The binder covers an acidic patch on the universal stress protein UspA-like protein from Halovivax, formed by two helices and the loop that follows one of them. It is a nanobody, numbered sequentially along its chain rather than by an antibody scheme. All structures and binding outcomes here are computed, and none has been measured.

Target sequence: MYDAILAATDGSDGAAAALEHAIALGETTGATVHVVTVVESTDNPMKFGTAEVDELNRAAEEIVDEIVDAYDGEGVDITGDVRRGRPSEALRAYAEEADVDLIVVGERGAGGVAGALLGSTADRLSRTATVPVTVVPVEAE

Starting nanobody: EVQLVESGGGLVQAGESLRLSCAASGSTDNINRMGWYRQPPGKQREGVAAINSGGRLRYAESVKGRFAISKANAKNTVYLQMNSLRPEDTAVYYCKVIEGFRPYWGQGTQVTVSS

Folding the sequences together gives this model.
Amino acid sequence: MYDAILAATDGSDGAAAALEHAIALGETTGATVHVVTVVESTDNPMKFGTAEVDELNRAAEEIVDEIVDAYDGEGVDITGDVRRGRPSEALRAYAEEADVDLIVVGERGAGGVAGALLGSTADRLSRTATVPVTVVPVEAE
Amino acid sequence: EVQLVESGGGLVQAGESLRLSCAASGSTDNINRMGWYRQPPGKQREGVAAINSGGRLRYAESVKGRFAISKANAKNTVYLQMNSLRPEDTAVYYCKVIEGFRPYWGQGTQVTVSS
């Protein structure tokens, strides 16, 4: 059914739920789960020095590494990567490069707008992706 | 954040059974996965069984048909029923819980199976 699943994450509770869904699918299908986070670019690159960008990359790498380590040995092939740019564009590009069959994202990200049905990344991916996109809700328990 | 209390290990004869339990407390709102790992003497830690929030089960091939994982959601407790134990099941058994993105590990409980 699936050979490669992209799980997008920004460290939020919504992203954690999306990841667990992607892991469950990977276990069932034998697919590799790719955990990808995107360090967002600013519209004004002259505002940021390389030190600030390096710090953001390092923090993102730590998040991805922790996630991969948390799911190591859970019976699924899991890998992690950090990309730069606009989240929806970077995730779409990753999906093409890695021959991803399914993109899994959370309903809301860490910076989601209160009251919005979908986060901006999920909305843009659903409009532009060339593979299925699953949007995982965050539910109260 | 999450505290794990393991119990149920011990020394048994081959063919006998043990039941391990692991109770999670603290920040338990987003438990996505609970499970068991083991570290045999002189070997790397390996996965044994897991259960996720939706009830999906996973077992290592070496324990299928002999071990059963289950959970009591109201108690945030996971169990491992180990039947038909063999000397090669001898290991320190660790509870693992994934809450949000974060793994939490118990301190381990020794299981020794003599022939």
């Amino acid at each position: 059914m699936y050979d490669a699943i992209l799980a997008a994450t920004d460290g939020s509770d919504g992203a954690a739920a999306a990841l667990e869904h992607a892991i469950a699918l990977g276990e069932t299908t034998g697919a590799t789960v790719h955990v990808v986070t995107v360090v967002e670019s600013t519209d004004n690159p002259m505002k940021f020095g390389t030190a600030e960008v390096d710090e953001l990359n390092r923090a993102a790498e730590e998040i991805v590494d922790e996630i991969v380590d948390a799911y190591d040995g859970e019976g699924v092939d899991i890998t992690g990567d950090v990309r730069r740019g606009r989240p929806s564009e970077a995730l779409r590009a990753y999906a093409e490069e890695a021959d991803v069959d399914l993109i899994v994202v959370g309903e809301r990200g860490a910076g989601g707008v209160a009251g919005a049905l979908l986060g901006s990344t999920a909305d843009r991916l659903s409009r532009t992706a060339t593979v299925p996109v699953t949007v995982v809700p965050v539910e109260a328990e | 954040e999450v505290q794990l209390v393991e119990s149920g290990g011990g020394l048994v004869q081959a063919g006998e059974s043990l039941r391990l339990s692991c109770a999670a407390s603290g920040s338990t709102d987003n438990i996505n996965r609970m499970g068991w790992y083991r570290q045999p003497p002189g070997k790397q830690r390996e996965g044994v069984a897991a259960i996720n929030s939706g009830g999906r089960l996973r077992y290592a091939e070496s324990v299928k048909g002999r071990f059963a994982i289950s959970k009591a959601n109201a108690k945030n407790t996971v169990y491992l029923q180990m039947n038909s134990l063999r000397p090669e099941d001898t290991a320190v058994y660790y509870c693992k819980v994934i809450e949000g993105f974060r793994p939490y590990w118990g301190q381990g409980t020794q299981v020794t199976v003599s022939s």

The target's helices present E20, E27, I67, A70 and Y71, and its loop presents D72, G73 and E74. Each mutant carries replacements in the nanobody and is compared with the parent, the best design up to that point.

## Mutant 1: P103A

P103 in CDR3 rests against target A70. With alanine there, predicted binding is much stronger, and the replacement is kept. A103 touches the same residue, so contacts do not explain the gain; removing proline's backbone constraint may let the loop settle better.

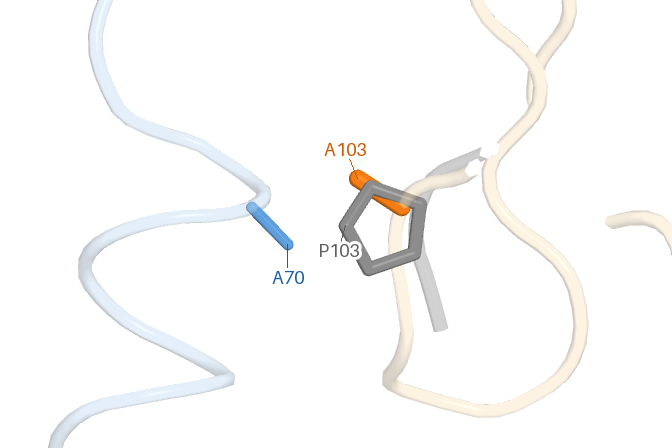
P103A beside target A70, with the old side chain gray, the new one orange and target residues blue. The close-ups each come from a single predicted structure, whose polar contacts are dashed; the description keeps to bonds found in a majority of the models.

## Mutant 2: K96L, F101L

In CDR3, K96 forms a salt bridge with target E74 and a hydrogen bond to the A70 backbone, while F101 packs against target G11 and I67. Computed binding goes down sharply, and the parent stays. The nanobody docks differently, with L96 on target E55 and L101 near D10, T37, A59, A60 and I63. Either replacement could be responsible.

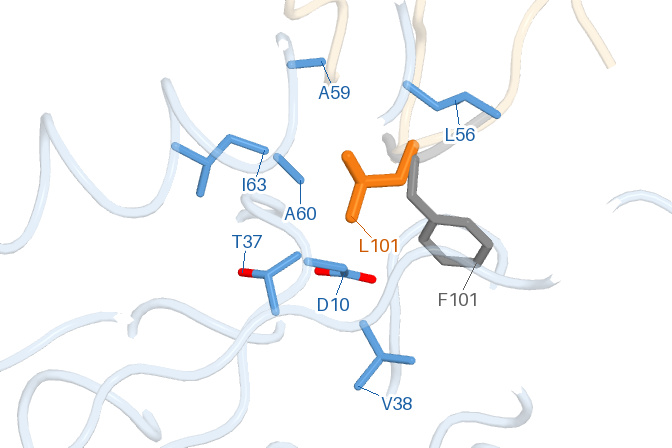
F101L near target D10, T37, A59, A60 and I63, with the parent superposed on the mutant's pose.

## Mutant 3: D29S

D29 in CDR1 has no stable contact with the target. Predicted binding is essentially unchanged, so serine is not adopted. It makes no lasting contact either, which probably explains the indifference, although nanobody Y37 now touches target G73.

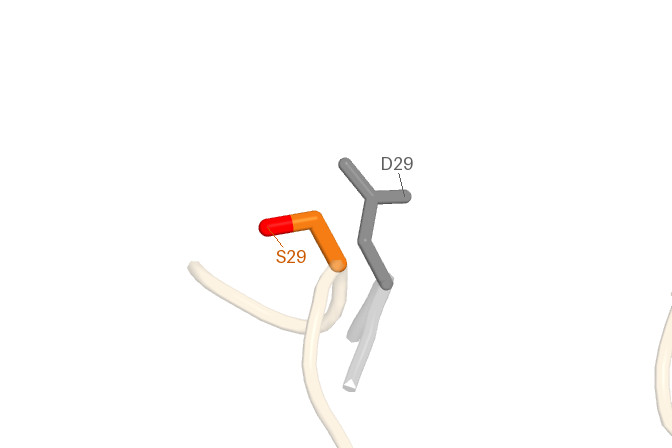
D29S, with no target residue near enough to draw.

## Mutant 4: F101V

F101 lies against target G11 and I67. Valine is expected to reduce affinity and is set aside. It reaches target A16 and I67, but probably covers less of this nonpolar surface than an aromatic ring does.

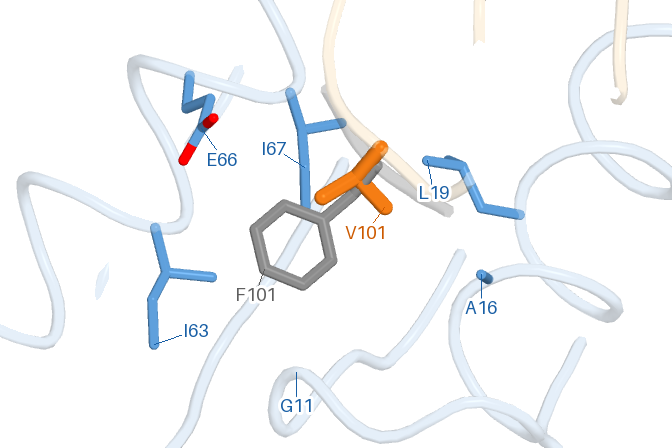
F101V among target G11, A16, L19 and I67.

## Mutant 5: R33L

R33 in CDR1 forms salt bridges with target E20, E27 and E74 and also packs against Y71. Predicted binding is far weaker, and arginine stays. The mutant finds no reliable docking position, plausibly because leucine cannot compensate the clustered negative charges.

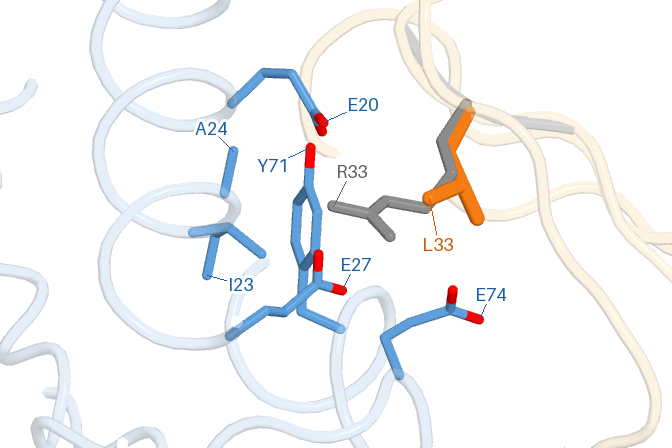
R33L overlaid on the parent's pose, near target E20, E27, Y71 and E74.

## Mutant 6: F101S

Serine replaces the ring that contacts target G11 and I67. Computed binding goes down, leaving the parent in place. S101 only grazes target E66, I67 and A70, and nanobody R56 loses its hydrogen bond to target T28. As with valine, lost nonpolar bulk is the likely cause.

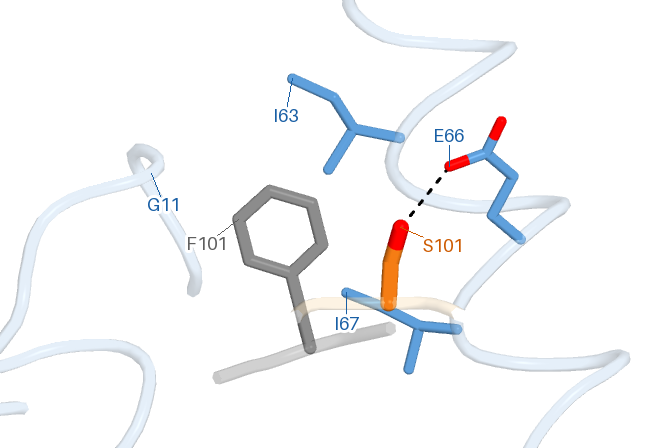
F101S near target G11, I63, E66 and I67.

## Mutant 7: K96M

K96, which bonds to target E74 and the A70 backbone, is now replaced alone. Methionine is expected to reduce affinity greatly and is rejected. No dependable pose emerges. Methionine is similar in length to lysine, so the charged amino group appears to be what matters.

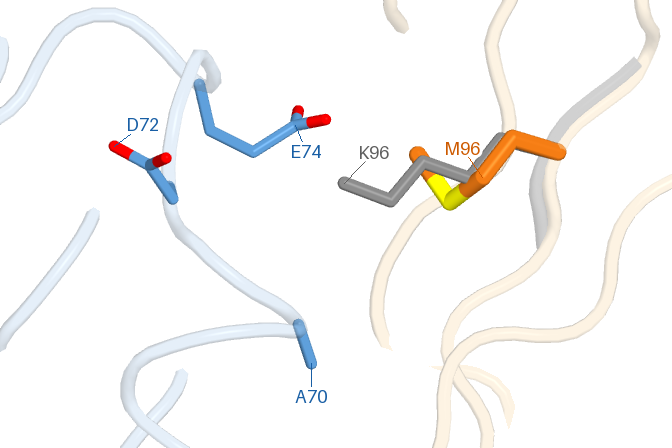
K96M overlaid on the parent's pose, near target A70, D72 and E74.

## Mutant 8: N52D, R56N, R58N

In CDR2, N52 hydrogen-bonds to target E20, R56 bonds to target E27 and T28, and R58 leans on target E74. Predicted binding is weaker, and the set is dropped. N58 gains hydrogen bonds to target E27 and the E74 backbone, but N56 disengages and D52 sits near target E20 and E27. Repulsion and the lost salt bridge may both contribute.

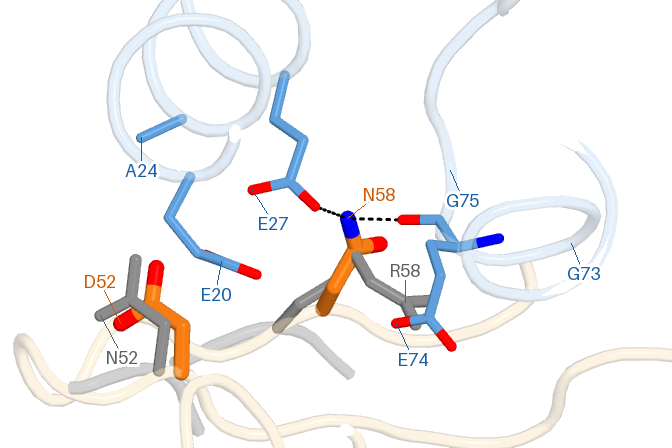
R58N and N52D near target E20, E27 and E74.

## Mutant 9: N32L

N32 in CDR1 packs against target E20. Computed binding holds about level, and the parent is retained. Leucine touches target A16 as well as E20, and nanobody K96 adds a hydrogen bond to the target's D72 backbone, without evident benefit.

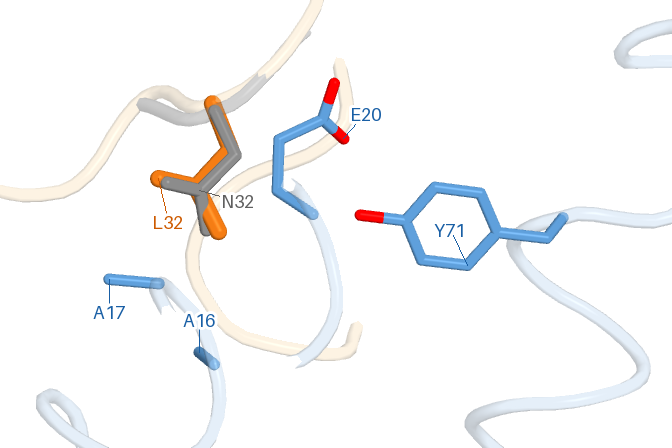
N32L near target A16, A17 and E20.

## Mutant 10: I98M, R102H

In CDR3, I98 packs against target A70, Y71 and E74, and R102 forms a salt bridge with target E66. The pair is expected to reduce affinity substantially and is not kept. M98 retains A70 and Y71 but loses E74, while the shorter, largely neutral H102 makes no lasting contact. Either loss could account for the decline.

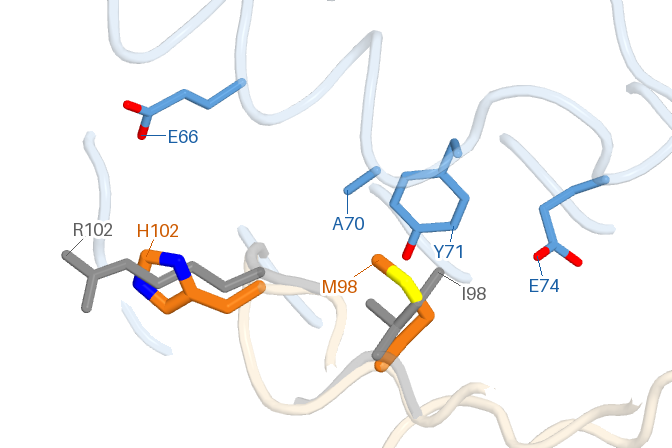
I98M and R102H near target E66, A70, Y71 and E74.

## Mutant 11: N52D, G54F, R56N

N52 bonds to target E20 and R56 to target E27 and T28, while G54 between them has no stable contact. Computed binding goes down, so the parent stands. F54 packs against target E20 and H21, but D52 lies close to E20 and N56 loses its partners. The electrostatic cost may outweigh the added packing.

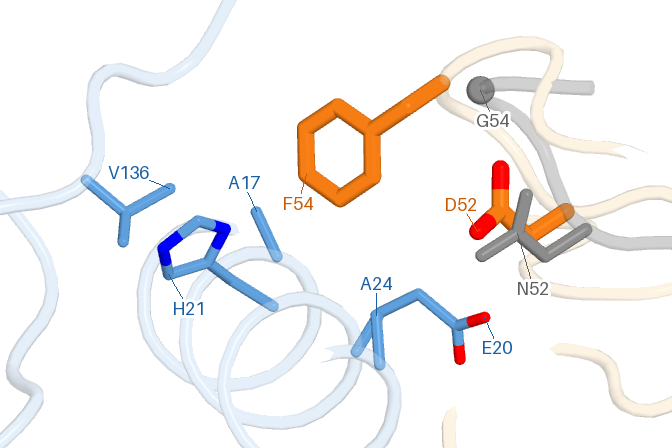
N52D and G54F near target E20, H21 and A24.

## Mutant 12: G54F, R58N, G100N

G54 has no stable partner, R58 rests on target E74, and G100 in CDR3 brushes target A16. Together the replacements are expected to enhance affinity, and this mutant becomes the parent. F54 packs against target E20 and A24, whereas N58 and N100 make no lasting contact. Target E20 trades its bonds with nanobody R33 and N52 for a hydrogen bond with S53 and packing with F101. The new ring is a plausible contributor, but its effect is not isolated.

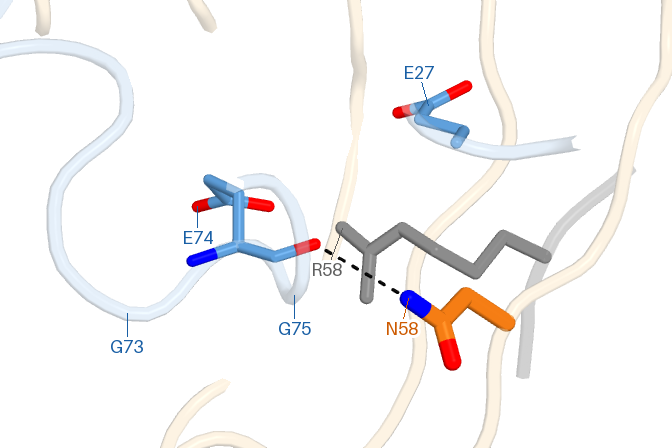
R58N near target E27, G73, E74 and G75.

## Mutant 13: N52D, R56N

In the new parent, N52 hydrogen-bonds to target E27 and R56 to target T28. Predicted binding is stronger, and both replacements are carried forward. D52 lies near the like-charged target E27 and N56 has no stable partner, so contacts do not explain the gain. The pair may cost less than in mutants 8 and 11 because this parent already lacks the bonds from N52 to target E20 and the salt bridge from R56 to target E27.

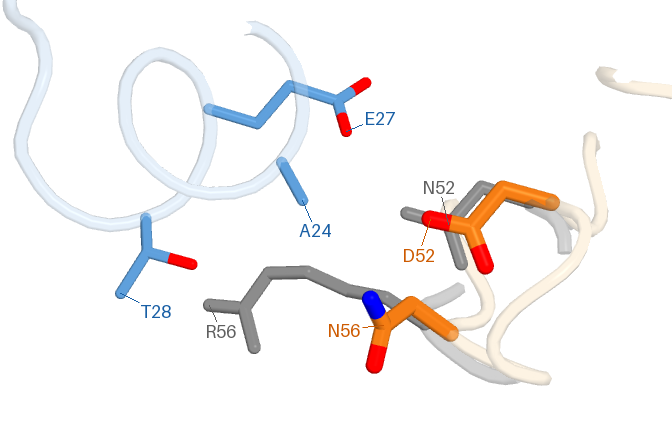
N52D and R56N near target A24, E27 and T28.

## Mutant 14: N32K, S53G, K96L

N32 and S53 both hydrogen-bond to target E20, and K96 engages target E74 and the backbone of A70 and D72. Computed binding goes down steeply, and the parent is unchanged. The mutant has no reliable pose. Given mutant 7, losing K96 may be enough, though the other replacements could add to the damage.

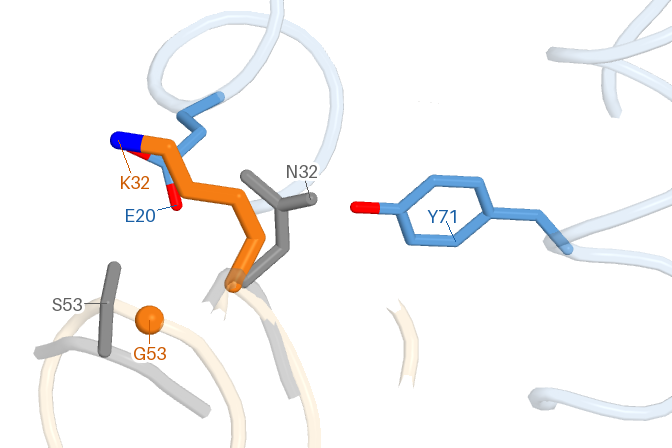
N32K and S53G overlaid on the parent's pose, near target E20 and Y71.

## Mutant 15: A50E

A50 in CDR2 lightly contacts target E74. With glutamate, predicted binding is much weaker, so alanine remains. E50 lies close to target E27 and E74, which probably repel it, and nanobody F101 loses contact with target I67.

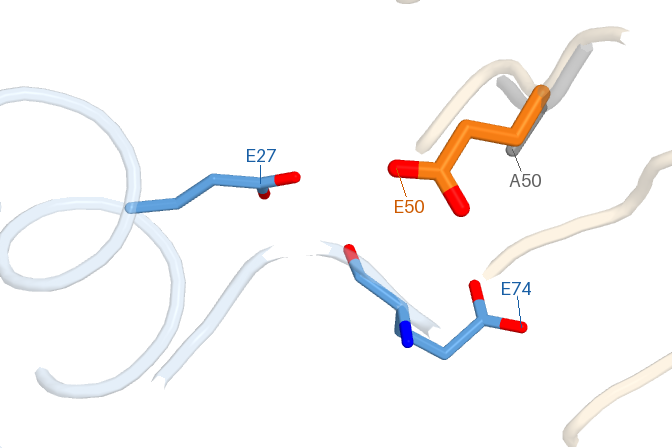
A50E near target E27 and E74.

## Mutant 16: N32Y

N32 packs against target E20 and hydrogen-bonds to it. Tyrosine is expected to reduce affinity markedly and is discarded. It touches target A16 and E20 without the hydrogen bond, while nanobody F54 loses target A24 and F101 loses target Y71. Since leucine is tolerated in an earlier parent, the larger ring may be displacing its neighbours.

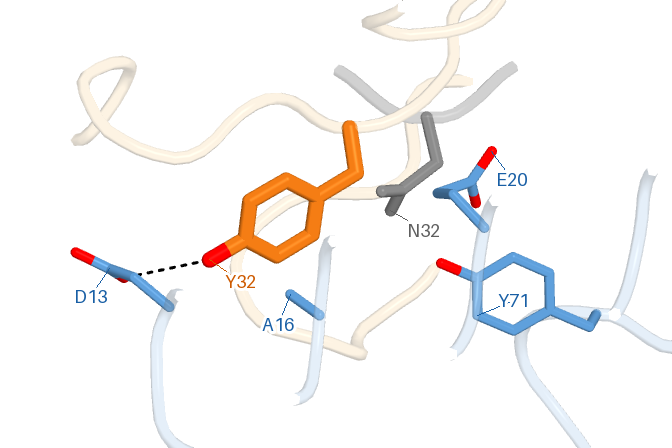
N32Y near target D13, A16, E20 and Y71.

## Mutant 17: R102G

R102 packs against target E66 and forms a salt bridge with it. Computed binding goes down a long way, and arginine is retained. Glycine only skims target E66 and A70. Nanobody S53, F54 and F101 also lose contacts, and D52 approaches target E20, suggesting that the arginine helps to steady the whole pose.

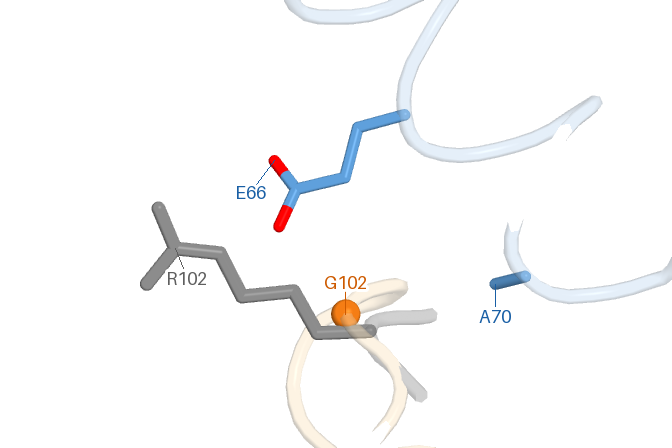
R102G near target E66 and A70.

## Mutant 18: F54G, A103P

F54 covers target E20, H21 and A24, and A103 touches target A70. With both starting residues restored, predicted binding is far weaker, and the parent is kept. G54 makes no stable contact, while P103 still touches target A70. Mutant 1 suggests a cost from proline, and the lost ring may add to it.

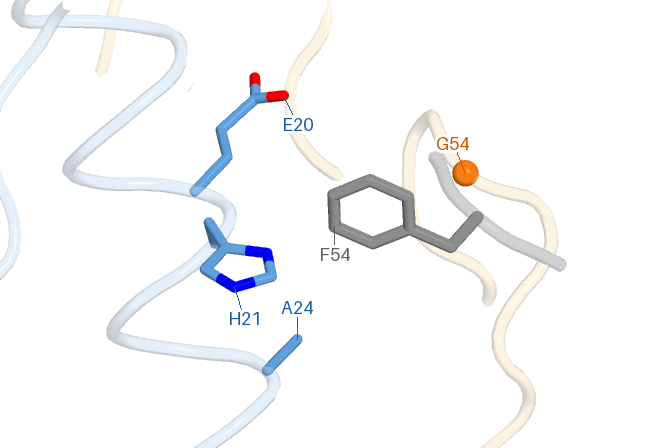
F54G near target E20, H21 and A24.

## The final design

Mutant 13 is the best design overall, carrying N52D, G54F, R56N, R58N, G100N and P103A. Its modelled interface is confident, and its predicted binding is much stronger than that of the starting nanobody.

Final sequence: EVQLVESGGGLVQAGESLRLSCAASGSTDNINRMGWYRQPPGKQREGVAAIDSFGNLNYAESVKGRFAISKANAKNTVYLQMNSLRPEDTAVYYCKVIENFRAYWGQGTQVTVSS

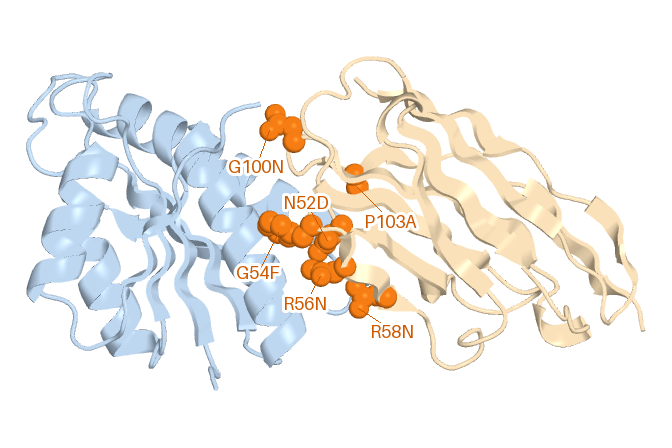
The final complex, with the target pale blue, the nanobody pale orange and side chains that differ from the start as orange spheres.

The predictions favor long, positively charged side chains facing the target's glutamates: nanobody R33 at E27 and E74, K96 at E74 and the nearby backbone, and R102 at E66. They also favor a large nonpolar residue at nanobody position 101, where phenylalanine covers target A16, L19, I67 and Y71, and alanine over proline at 103. Nanobody I98 on target A70 and Y71, F54 on target H21 and A24, and hydrogen bonds from N32 and S53 to target E20 and from Y37 to target E74 complete the interface, with less direct support.

The predictions disfavor removing those three positive charges, shrinking nanobody residue 101, or placing tyrosine at 32 or glutamate at 50. Charge alone is not a sufficient guide, however: the nanobody's arginines at 56 and 58 are dispensable and aspartate at 52 is accepted, but only in certain combinations.